Fitting an antibody to a PqqD family protein

Our target is a PqqD family protein from Bacteroidales: MRIKEGFKLRTVGNEYIVTGEGLGQVDFNKLIALNASAAYLWQQVEGQEFDESILAGLLAGKYDINAVIASQDAKDIIAEWLAAGIIE

We start with these antibody variable domains, heavy and light: VH: QVQLVQSGAEVKKPGASVKVSCKASGYTFTEVSMHWVRQAPGQGLEWMGRIFPEIDLTKYAPRLQDRVTMTRDTSTSTVYMELSSLRSEDTAVYYCARGYGGGGLDYWGQGTTVTVSS VL: DVVMTQSPLSLPVTLGQPASISCKSSQSLLLGGDIIFLHWFQQRPGQSPRRLIYKASNLVSGVPDRFSGSGSGTDFTLKISRVEAEDVGVYYCMQDYQLPLTFGQGTRLEIK

This is the structural model for those sequences.
Amino acid sequence: MRIKEGFKLRTVGNEYIVTGEGLGQVDFNKLIALNASAAYLWQQVEGQEFDESILAGLLAGKYDINAVIASQDAKDIIAEWLAAGIIE
Amino acid sequence: QVQLVQSGAEVKKPGASVKVSCKASGYTFTEVSMHWVRQAPGQGLEWMGRIFPEIDLTKYAPRLQDRVTMTRDTSTSTVYMELSSLRSEDTAVYYCARGYGGGGLDYWGQGTTVTVSS
Amino acid sequence: DVVMTQSPLSLPVTLGQPASISCKSSQSLLLGGDIIFLHWFQQRPGQSPRRLIYKASNLVSGVPDRFSGSGSGTDFTLKISRVEAEDVGVYYCMQDYQLPLTFGQGTRLEIK
Repeated sequence: MRIKEGFKLRTVGNEYIVTGEGLGQVDFNKLIALNASAAYLWQQVEGQEFDESILAGLLAGKYDINAVIASQDAKDIIAEWLAAGIIE
Repeated sequence: QVQLVQSGAEVKKPGASVKVSCKASGYTFTEVSMHWVRQAPGQGLEWMGRIFPEIDLTKYAPRLQDRVTMTRDTSTSTVYMELSSLRSEDTAVYYCARGYGGGGLDYWGQGTTVTVSS
Repeated sequence: DVVMTQSPLSLPVTLGQPASISCKSSQSLLLGGDIIFLHWFQQRPGQSPRRLIYKASNLVSGVPDRFSGSGSGTDFTLKISRVEAEDVGVYYCMQDYQLPLTFGQGTRLEIK
């Protein structure tokens, strides 16, 4: 999986916003709010191939979360990103 | 000394929402997850969900996930649990409990009684 | 979900006698060959639960040493060597191997 081209993470105050950005066309912009955990993961994997295992490792490496629970949380984030059309 | 102090008892009508607070002290609030557990009268313990305050990472029990929201305010070391579309079976004592490593539940709040009646 | 099954659900005990509570999980709670994600809680009448035992066998500081925990794999036991009046309450096992966290049904300990 990877983050689709044309999405950019922006920080607005205390919020994390992903914008869809088009080129010379009808506006394809979307505003998608991310929580702090999703924003952290986005910053780590933007421009790279990743899978659930990579996201789970990033969560367990940064936070005091056991490996099984980290994998559960990573699956939820992937499902949200897929539903929002952010990853391929 | 770790303390979890919850907001006071609530009486609600069916269909309303309730928001219970849990103020933490005596440890670094952002480093440890917070869980919510409820207990209906005469019943056992039911896990409702968890928030990890530093990163706003939430996960909810599947039975409740369409009705429960957990939030935090790191400036006041407080977590919140909101339960919407209340039903009589939501009558329970609601506990916050500290969970390091994603669980553990080593310290518990005093509990908040929520009564849902017509 | 991990199903936690306690037995007995009701446990009348004579003061000064031992008590034993069984907890069984629907899957192993062992991670990495060394960490057991099983905990025991006591809830006295009218009080919040408190943790007695963590990681199957570790006594929480301030808990009397008449309490002990043991077990491996899917079978776990909480023992009280000599029951005192203050031990009346409901005892729960809980797993934090994975979410959702799940509890046993509870064992009500009473003095007969």

Numbering is sequential along each chain. Every structure and outcome here is computed rather than measured, with each mutation judged by how a model rates the predicted interface.

The site centers on the target loop from Tyr63 to Asn66, the helix that follows it, and a nearby patch from Asn35 to Ser37. Heavy Phe52, Glu54 and Ile55 gather around target Tyr63, while heavy Arg50 and Lys59 form salt bridges with target Asp73 and Asp76. The light chain meets target Asn66, Val68, Ile69 and Gln72. Each variant is made from the best design so far and compared with it.

We begin with heavy aspartate 56 to asparagine, which the model finds less likely to bind. The aspartate only grazes target Asn35, and with its charge removed the antibody cannot be placed reliably. So faint a contact does not explain the loss.

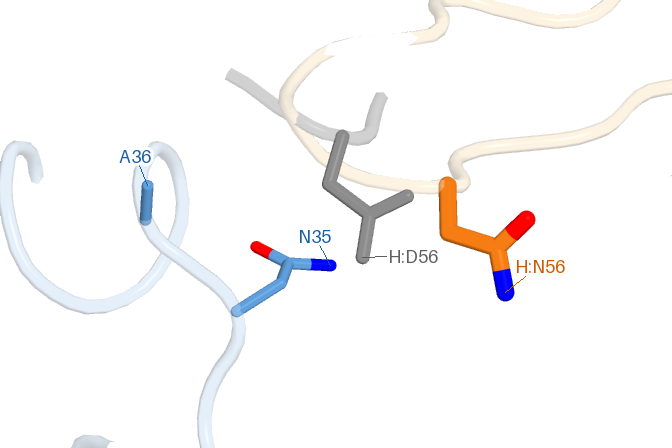
Heavy aspartate 56 to asparagine near target Asn35 and Ala36, with the old side chain gray, the new one orange and the target blue. The close-ups each come from a single predicted structure, whose polar contacts are dashed; a bond that most other predictions lack is treated as absent in the text.

Next come heavy phenylalanine 52 to isoleucine and light tyrosine 97 to phenylalanine. Binding is predicted to be more likely, and we keep both. Heavy Ile52 still rests against target Tyr63 and Ile65, and light Phe97 retains the contact with target Val68 and the backbone hydrogen bond to Asn66. What is new is a hydrogen bond from heavy Glu54 to target Tyr63. Perhaps the smaller isoleucine makes room for it, though we cannot separate the two mutations.

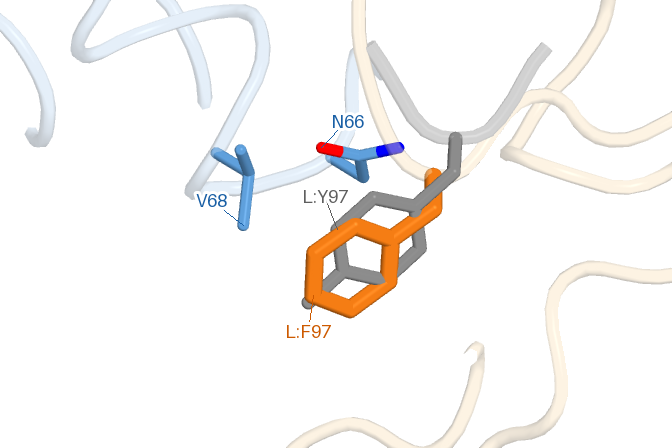
Light tyrosine 97 to phenylalanine, with target Asn66 and Val68.

On this new background we repeat heavy aspartate 56 to asparagine. By the model it is about as likely to bind, so the aspartate stays. The asparagine merely brushes target Asn35, Ala36 and Ser37. Notice that a mutation's cost can depend on the sequence around it.

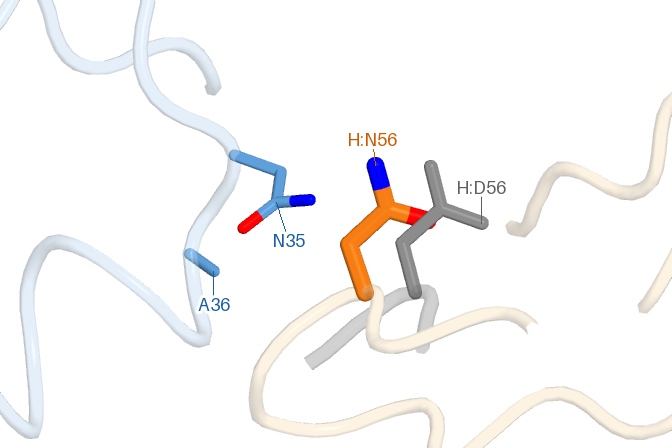
Heavy aspartate 56 to asparagine, with target Asn35 and Ala36.

Now take heavy threonine 30 to leucine with heavy glutamate 54 to isoleucine. The model rates this far less likely to bind and finds no dependable arrangement for the complex. Heavy Thr30 has no lasting target contact, whereas heavy Glu54 offers target Tyr63 a hydrogen bond that an isoleucine side chain cannot. That makes the second mutation the likelier culprit.

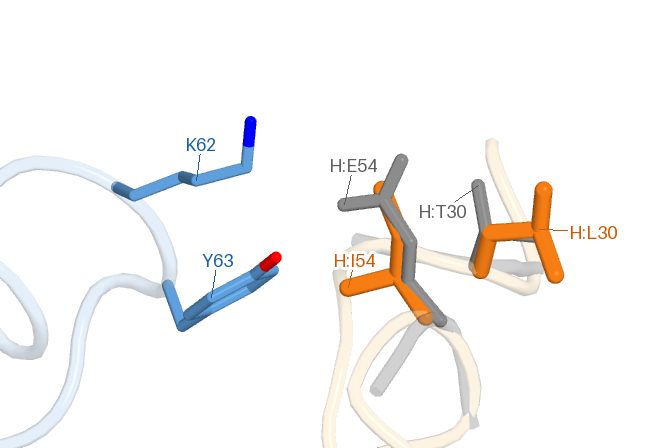
Heavy glutamate 54 to isoleucine and threonine 30 to leucine, laid onto the earlier pose beside target Lys62 and Tyr63.

Heavy glutamate 54 to aspartate, on its own, makes binding more likely in the model, and we carry it forward. Both acids lie against target Tyr63 and hydrogen-bond to it. The shorter one may do so with less flexibility to give up, although the contacts show no difference.

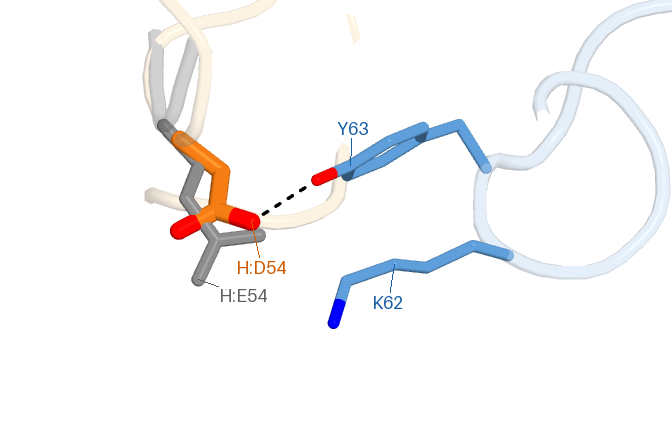
Heavy glutamate 54 to aspartate, with target Lys62 and Tyr63.

We then combine heavy glutamate 31 to aspartate, heavy glycine 101 to arginine and light leucine 31 to arginine. The predicted chance of binding falls. Yet heavy Arg101 keeps the backbone hydrogen bond to target Asp64 and adds a salt bridge, light Arg31 settles against target Val68, and heavy Asp31 stays peripheral. These contacts do not account for the drop, though ordering long, charged side chains can cost more than it returns.

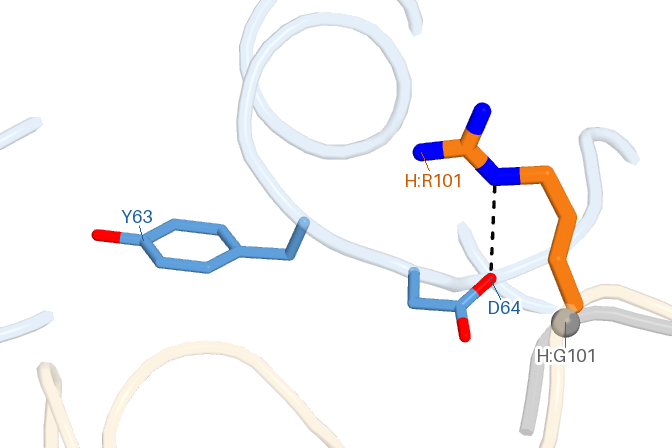
Heavy glycine 101 to arginine, with target Tyr63 and Asp64.

In the light chain, leucine 31 to glycine, phenylalanine 37 to valine and phenylalanine 97 to leucine give a variant less likely to bind, by the model. Light Gly31 and Val37 make no sustained contact, and light Leu97 keeps its backbone bond but no longer lies against target Val68. Heavy-chain contacts with target Asp64 and Ile65 go too. The smaller side chains probably leave target Asn66 and Val68 poorly covered.

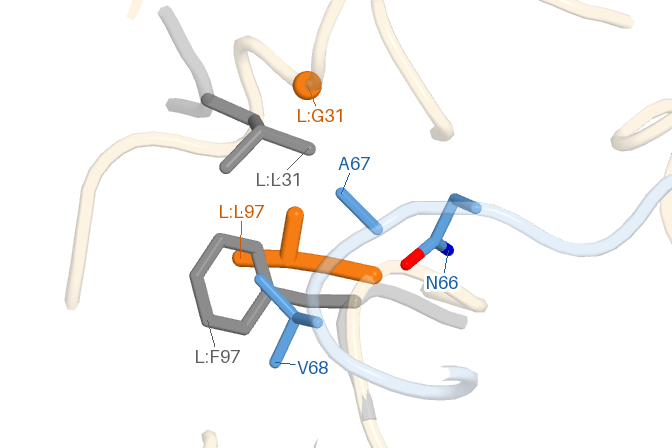
Light phenylalanine 97 to leucine and leucine 31 to glycine, with target Asn66, Ala67 and Val68.

With heavy glycine 102 to lysine and light leucine 99 to phenylalanine, predicted binding becomes far less likely. The lysine only skims target Asp64, and neighboring heavy Gly101 loses its hydrogen bond to that residue. Light Phe99 keeps the leucine's contacts and adds packing against target Gln72, while heavy Leu57 reaches target Ile77. Either mutation could be responsible.

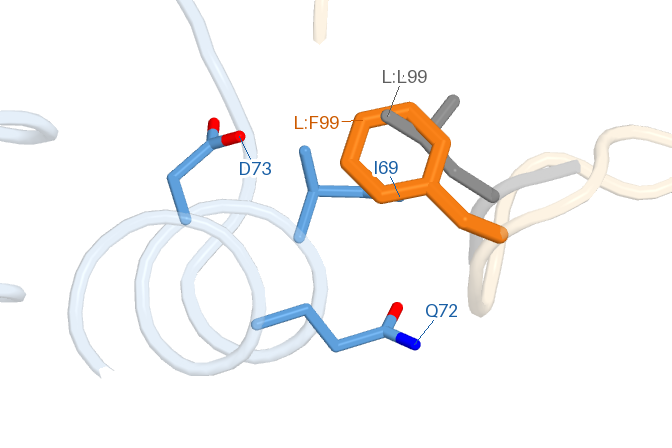
Light leucine 99 to phenylalanine, with target Ile69, Gln72 and Asp73.

Heavy valine 32 to alanine comes paired with heavy isoleucine 52 to phenylalanine, and the model judges the pair much less likely to bind. Heavy position 32 has no stable target contact in either form, and the restored ring meets target Tyr63 and Ile65 as isoleucine does. The contacts leave this unexplained; the ring may fit less well, or alanine may weaken support for the loops.

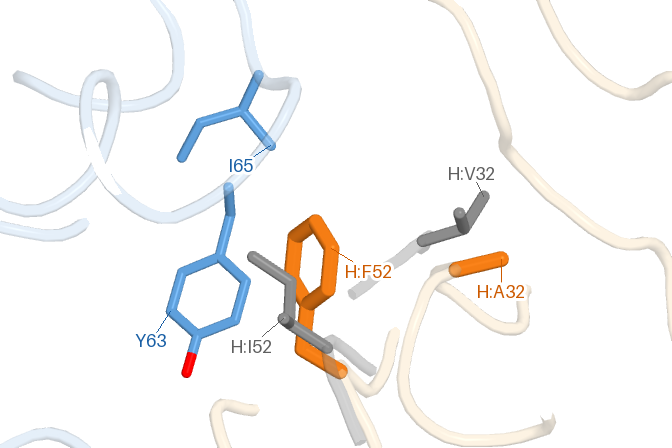
Heavy isoleucine 52 to phenylalanine and valine 32 to alanine, with target Tyr63 and Ile65.

Consider heavy serine 33 to threonine with heavy isoleucine 55 to tyrosine. This is far less likely to bind, according to the model. Heavy Ile55 sits among target Ala36, Ser37, Tyr40 and Tyr63, its backbone bonded to that of Ser37. Tyrosine shifts toward target Ala38, Leu41 and Ile77, trading that bond for one to Asn35. Although the threonine changes little locally, other heavy-chain contacts disappear, suggesting that the large ring displaces the loop.

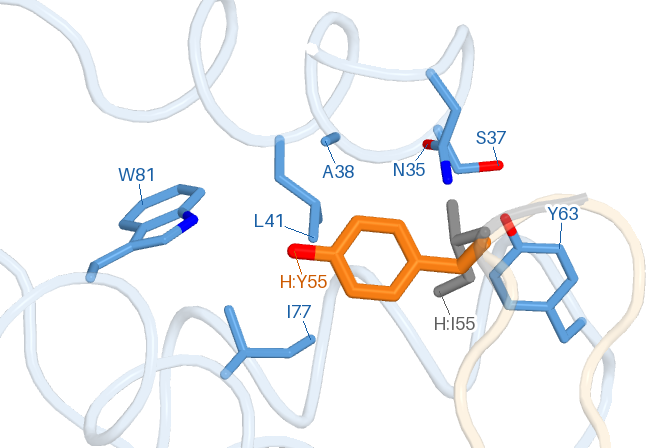
Heavy isoleucine 55 to tyrosine, with the old binder laid onto the new pose near target Asn35, Ser37, Ala38, Leu41, Tyr63 and Ile77.

Here is light leucine 99 to phenylalanine by itself, and the modelled likelihood of binding drops sharply. The ring still touches target Ile69 and Gln72, and the backbone bond survives, but heavy Ile52 loses target Ile65. This mutation alone is enough for a large penalty, possibly because its bulk changes how the antibody sits.

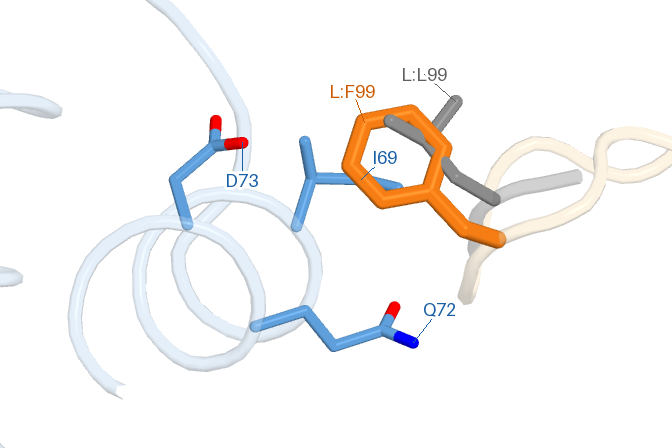
Light leucine 99 to phenylalanine beside target Ile69, Gln72 and Asp73.

Heavy isoleucine 52 to phenylalanine, now with light phenylalanine 37 to tyrosine, is predicted to be less likely to bind. The heavy residue still meets target Tyr63 and Ile65, and the light one target Asn66. Both variants that restore heavy Phe52 lose ground, which suggests a preference for isoleucine without isolating it.

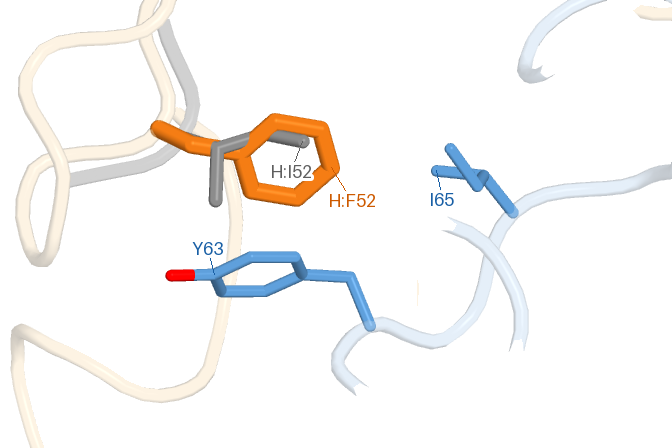
Heavy isoleucine 52 to phenylalanine, with target Tyr63 and Ile65.

Light leucine 59 to arginine leaves the computed chance of binding essentially unchanged, and we keep the leucine. Neither side chain engages the target consistently, which probably explains the indifference.

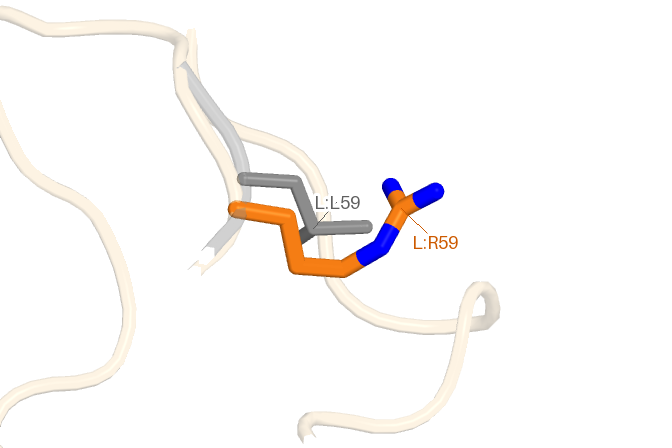
Light leucine 59 to arginine, with no target residue near enough to draw.

Next we have heavy isoleucine 55 to histidine, heavy glycine 101 to lysine and light glutamine 98 to histidine. The model finds binding far less likely and cannot settle on a pose. Histidine brings a polar ring to the largely nonpolar spot by target Tyr40 and Tyr63, lysine replaces a glycine bonded to target Asp64, and light Gln98 is only a fringe contact. Crowding in the heavy loops is plausible but remains a guess.

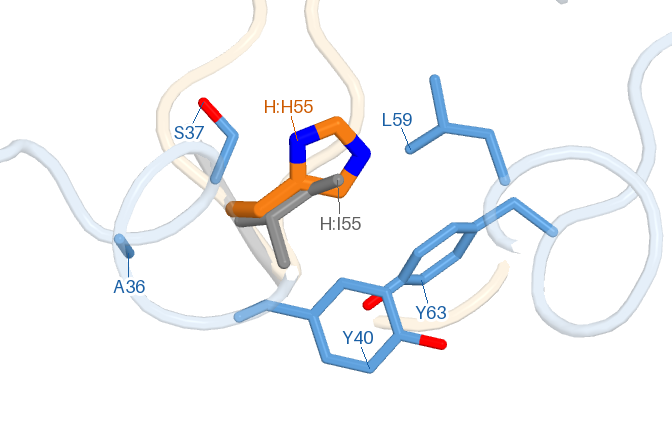
Heavy isoleucine 55 to histidine, laid onto the earlier pose among target Ala36, Ser37, Tyr40, Leu59 and Tyr63.

Together, heavy serine 33 to isoleucine, light aspartate 96 to isoleucine and light leucine 99 to asparagine make predicted binding much less likely. Heavy Ile33 now presses on target Ile65, but heavy Ile52 loses that contact and heavy Ile55 leaves target Ala36. Both light positions keep their backbone bonds, while polar Asn99 gives up target Ile69 for Gln72. Lost nonpolar packing may outweigh the gain.

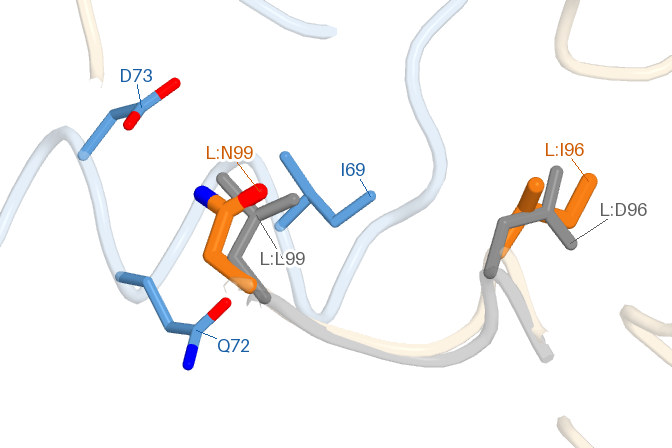
Light leucine 99 to asparagine and aspartate 96 to isoleucine, with target Ile69, Gln72 and Asp73.

Now we combine heavy isoleucine 55 to glycine, light glycine 33 to aspartate and light phenylalanine 97 to tyrosine. This variant is more likely to bind, by the model, and we keep all three mutations. Heavy Gly55 gives up side-chain packing but hydrogen-bonds to the backbones of both target Ala36 and Ser37, and heavy Asp56 gains packing and a backbone bond with target Asn35. Glycine probably lets the loop approach the start of the helix, where backbone amides are free to donate hydrogen bonds. Meanwhile, heavy Ile52 loses target Ile65, and heavy Asp54 its bond to target Tyr63. Light Asp33 makes no persistent contact and light Tyr97 keeps the existing ones, so the glycine is a tempting explanation, though never tested alone.

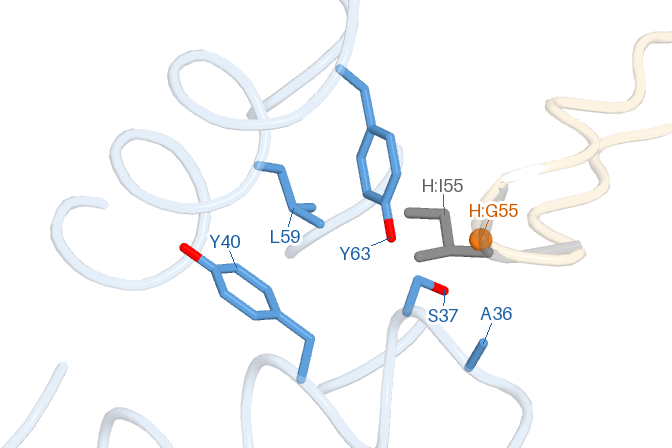
Heavy isoleucine 55 to glycine, with target Ala36, Ser37, Tyr40, Leu59 and Tyr63.

That variant is our best overall, with a confidently modelled interface and a far higher predicted likelihood of binding than the start. Its net mutations are heavy phenylalanine 52 to isoleucine, glutamate 54 to aspartate and isoleucine 55 to glycine, plus light glycine 33 to aspartate.

Here is its sequence: VH: QVQLVQSGAEVKKPGASVKVSCKASGYTFTEVSMHWVRQAPGQGLEWMGRIIPDGDLTKYAPRLQDRVTMTRDTSTSTVYMELSSLRSEDTAVYYCARGYGGGGLDYWGQGTTVTVSS VL: DVVMTQSPLSLPVTLGQPASISCKSSQSLLLGDDIIFLHWFQQRPGQSPRRLIYKASNLVSGVPDRFSGSGSGTDFTLKISRVEAEDVGVYYCMQDYQLPLTFGQGTRLEIK

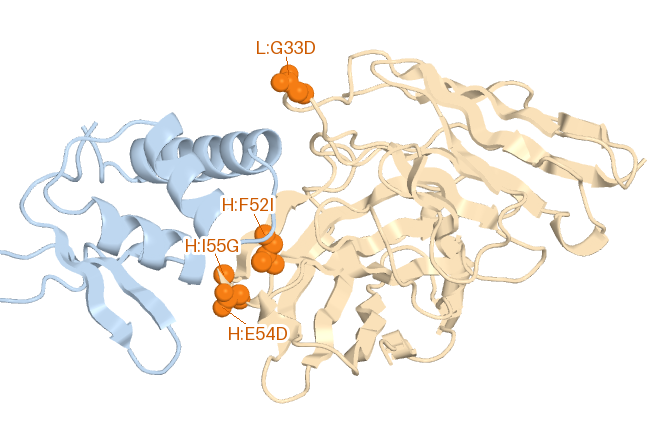
The final complex, with the target pale blue, the antibody pale orange and side chains that differ from the start as orange spheres.

So what does this target want? The predictions favor a compact second heavy-chain binding loop, with isoleucine at 52 against target Tyr63, aspartate at 54, and glycine at 55 with aspartate at 56 bringing their backbone to target Asn35 through Ser37. Heavy Arg50, Leu57 and Lys59 meet the acidic helix, though none is ever varied, and heavy Gly101 holds target Asp64 through its backbone. In the light chain, they favor aromatic rings at 37 and 97 over target Asn66 and Val68, and leucine at 99 against target Ile69. They argue most directly against phenylalanine at light 99 and, from combined mutations only, against rings at heavy 52 and 55, isoleucine at heavy 54, long positive side chains at heavy 101 and 102, asparagine at light 99, and shrinking the light chain's aromatic contacts.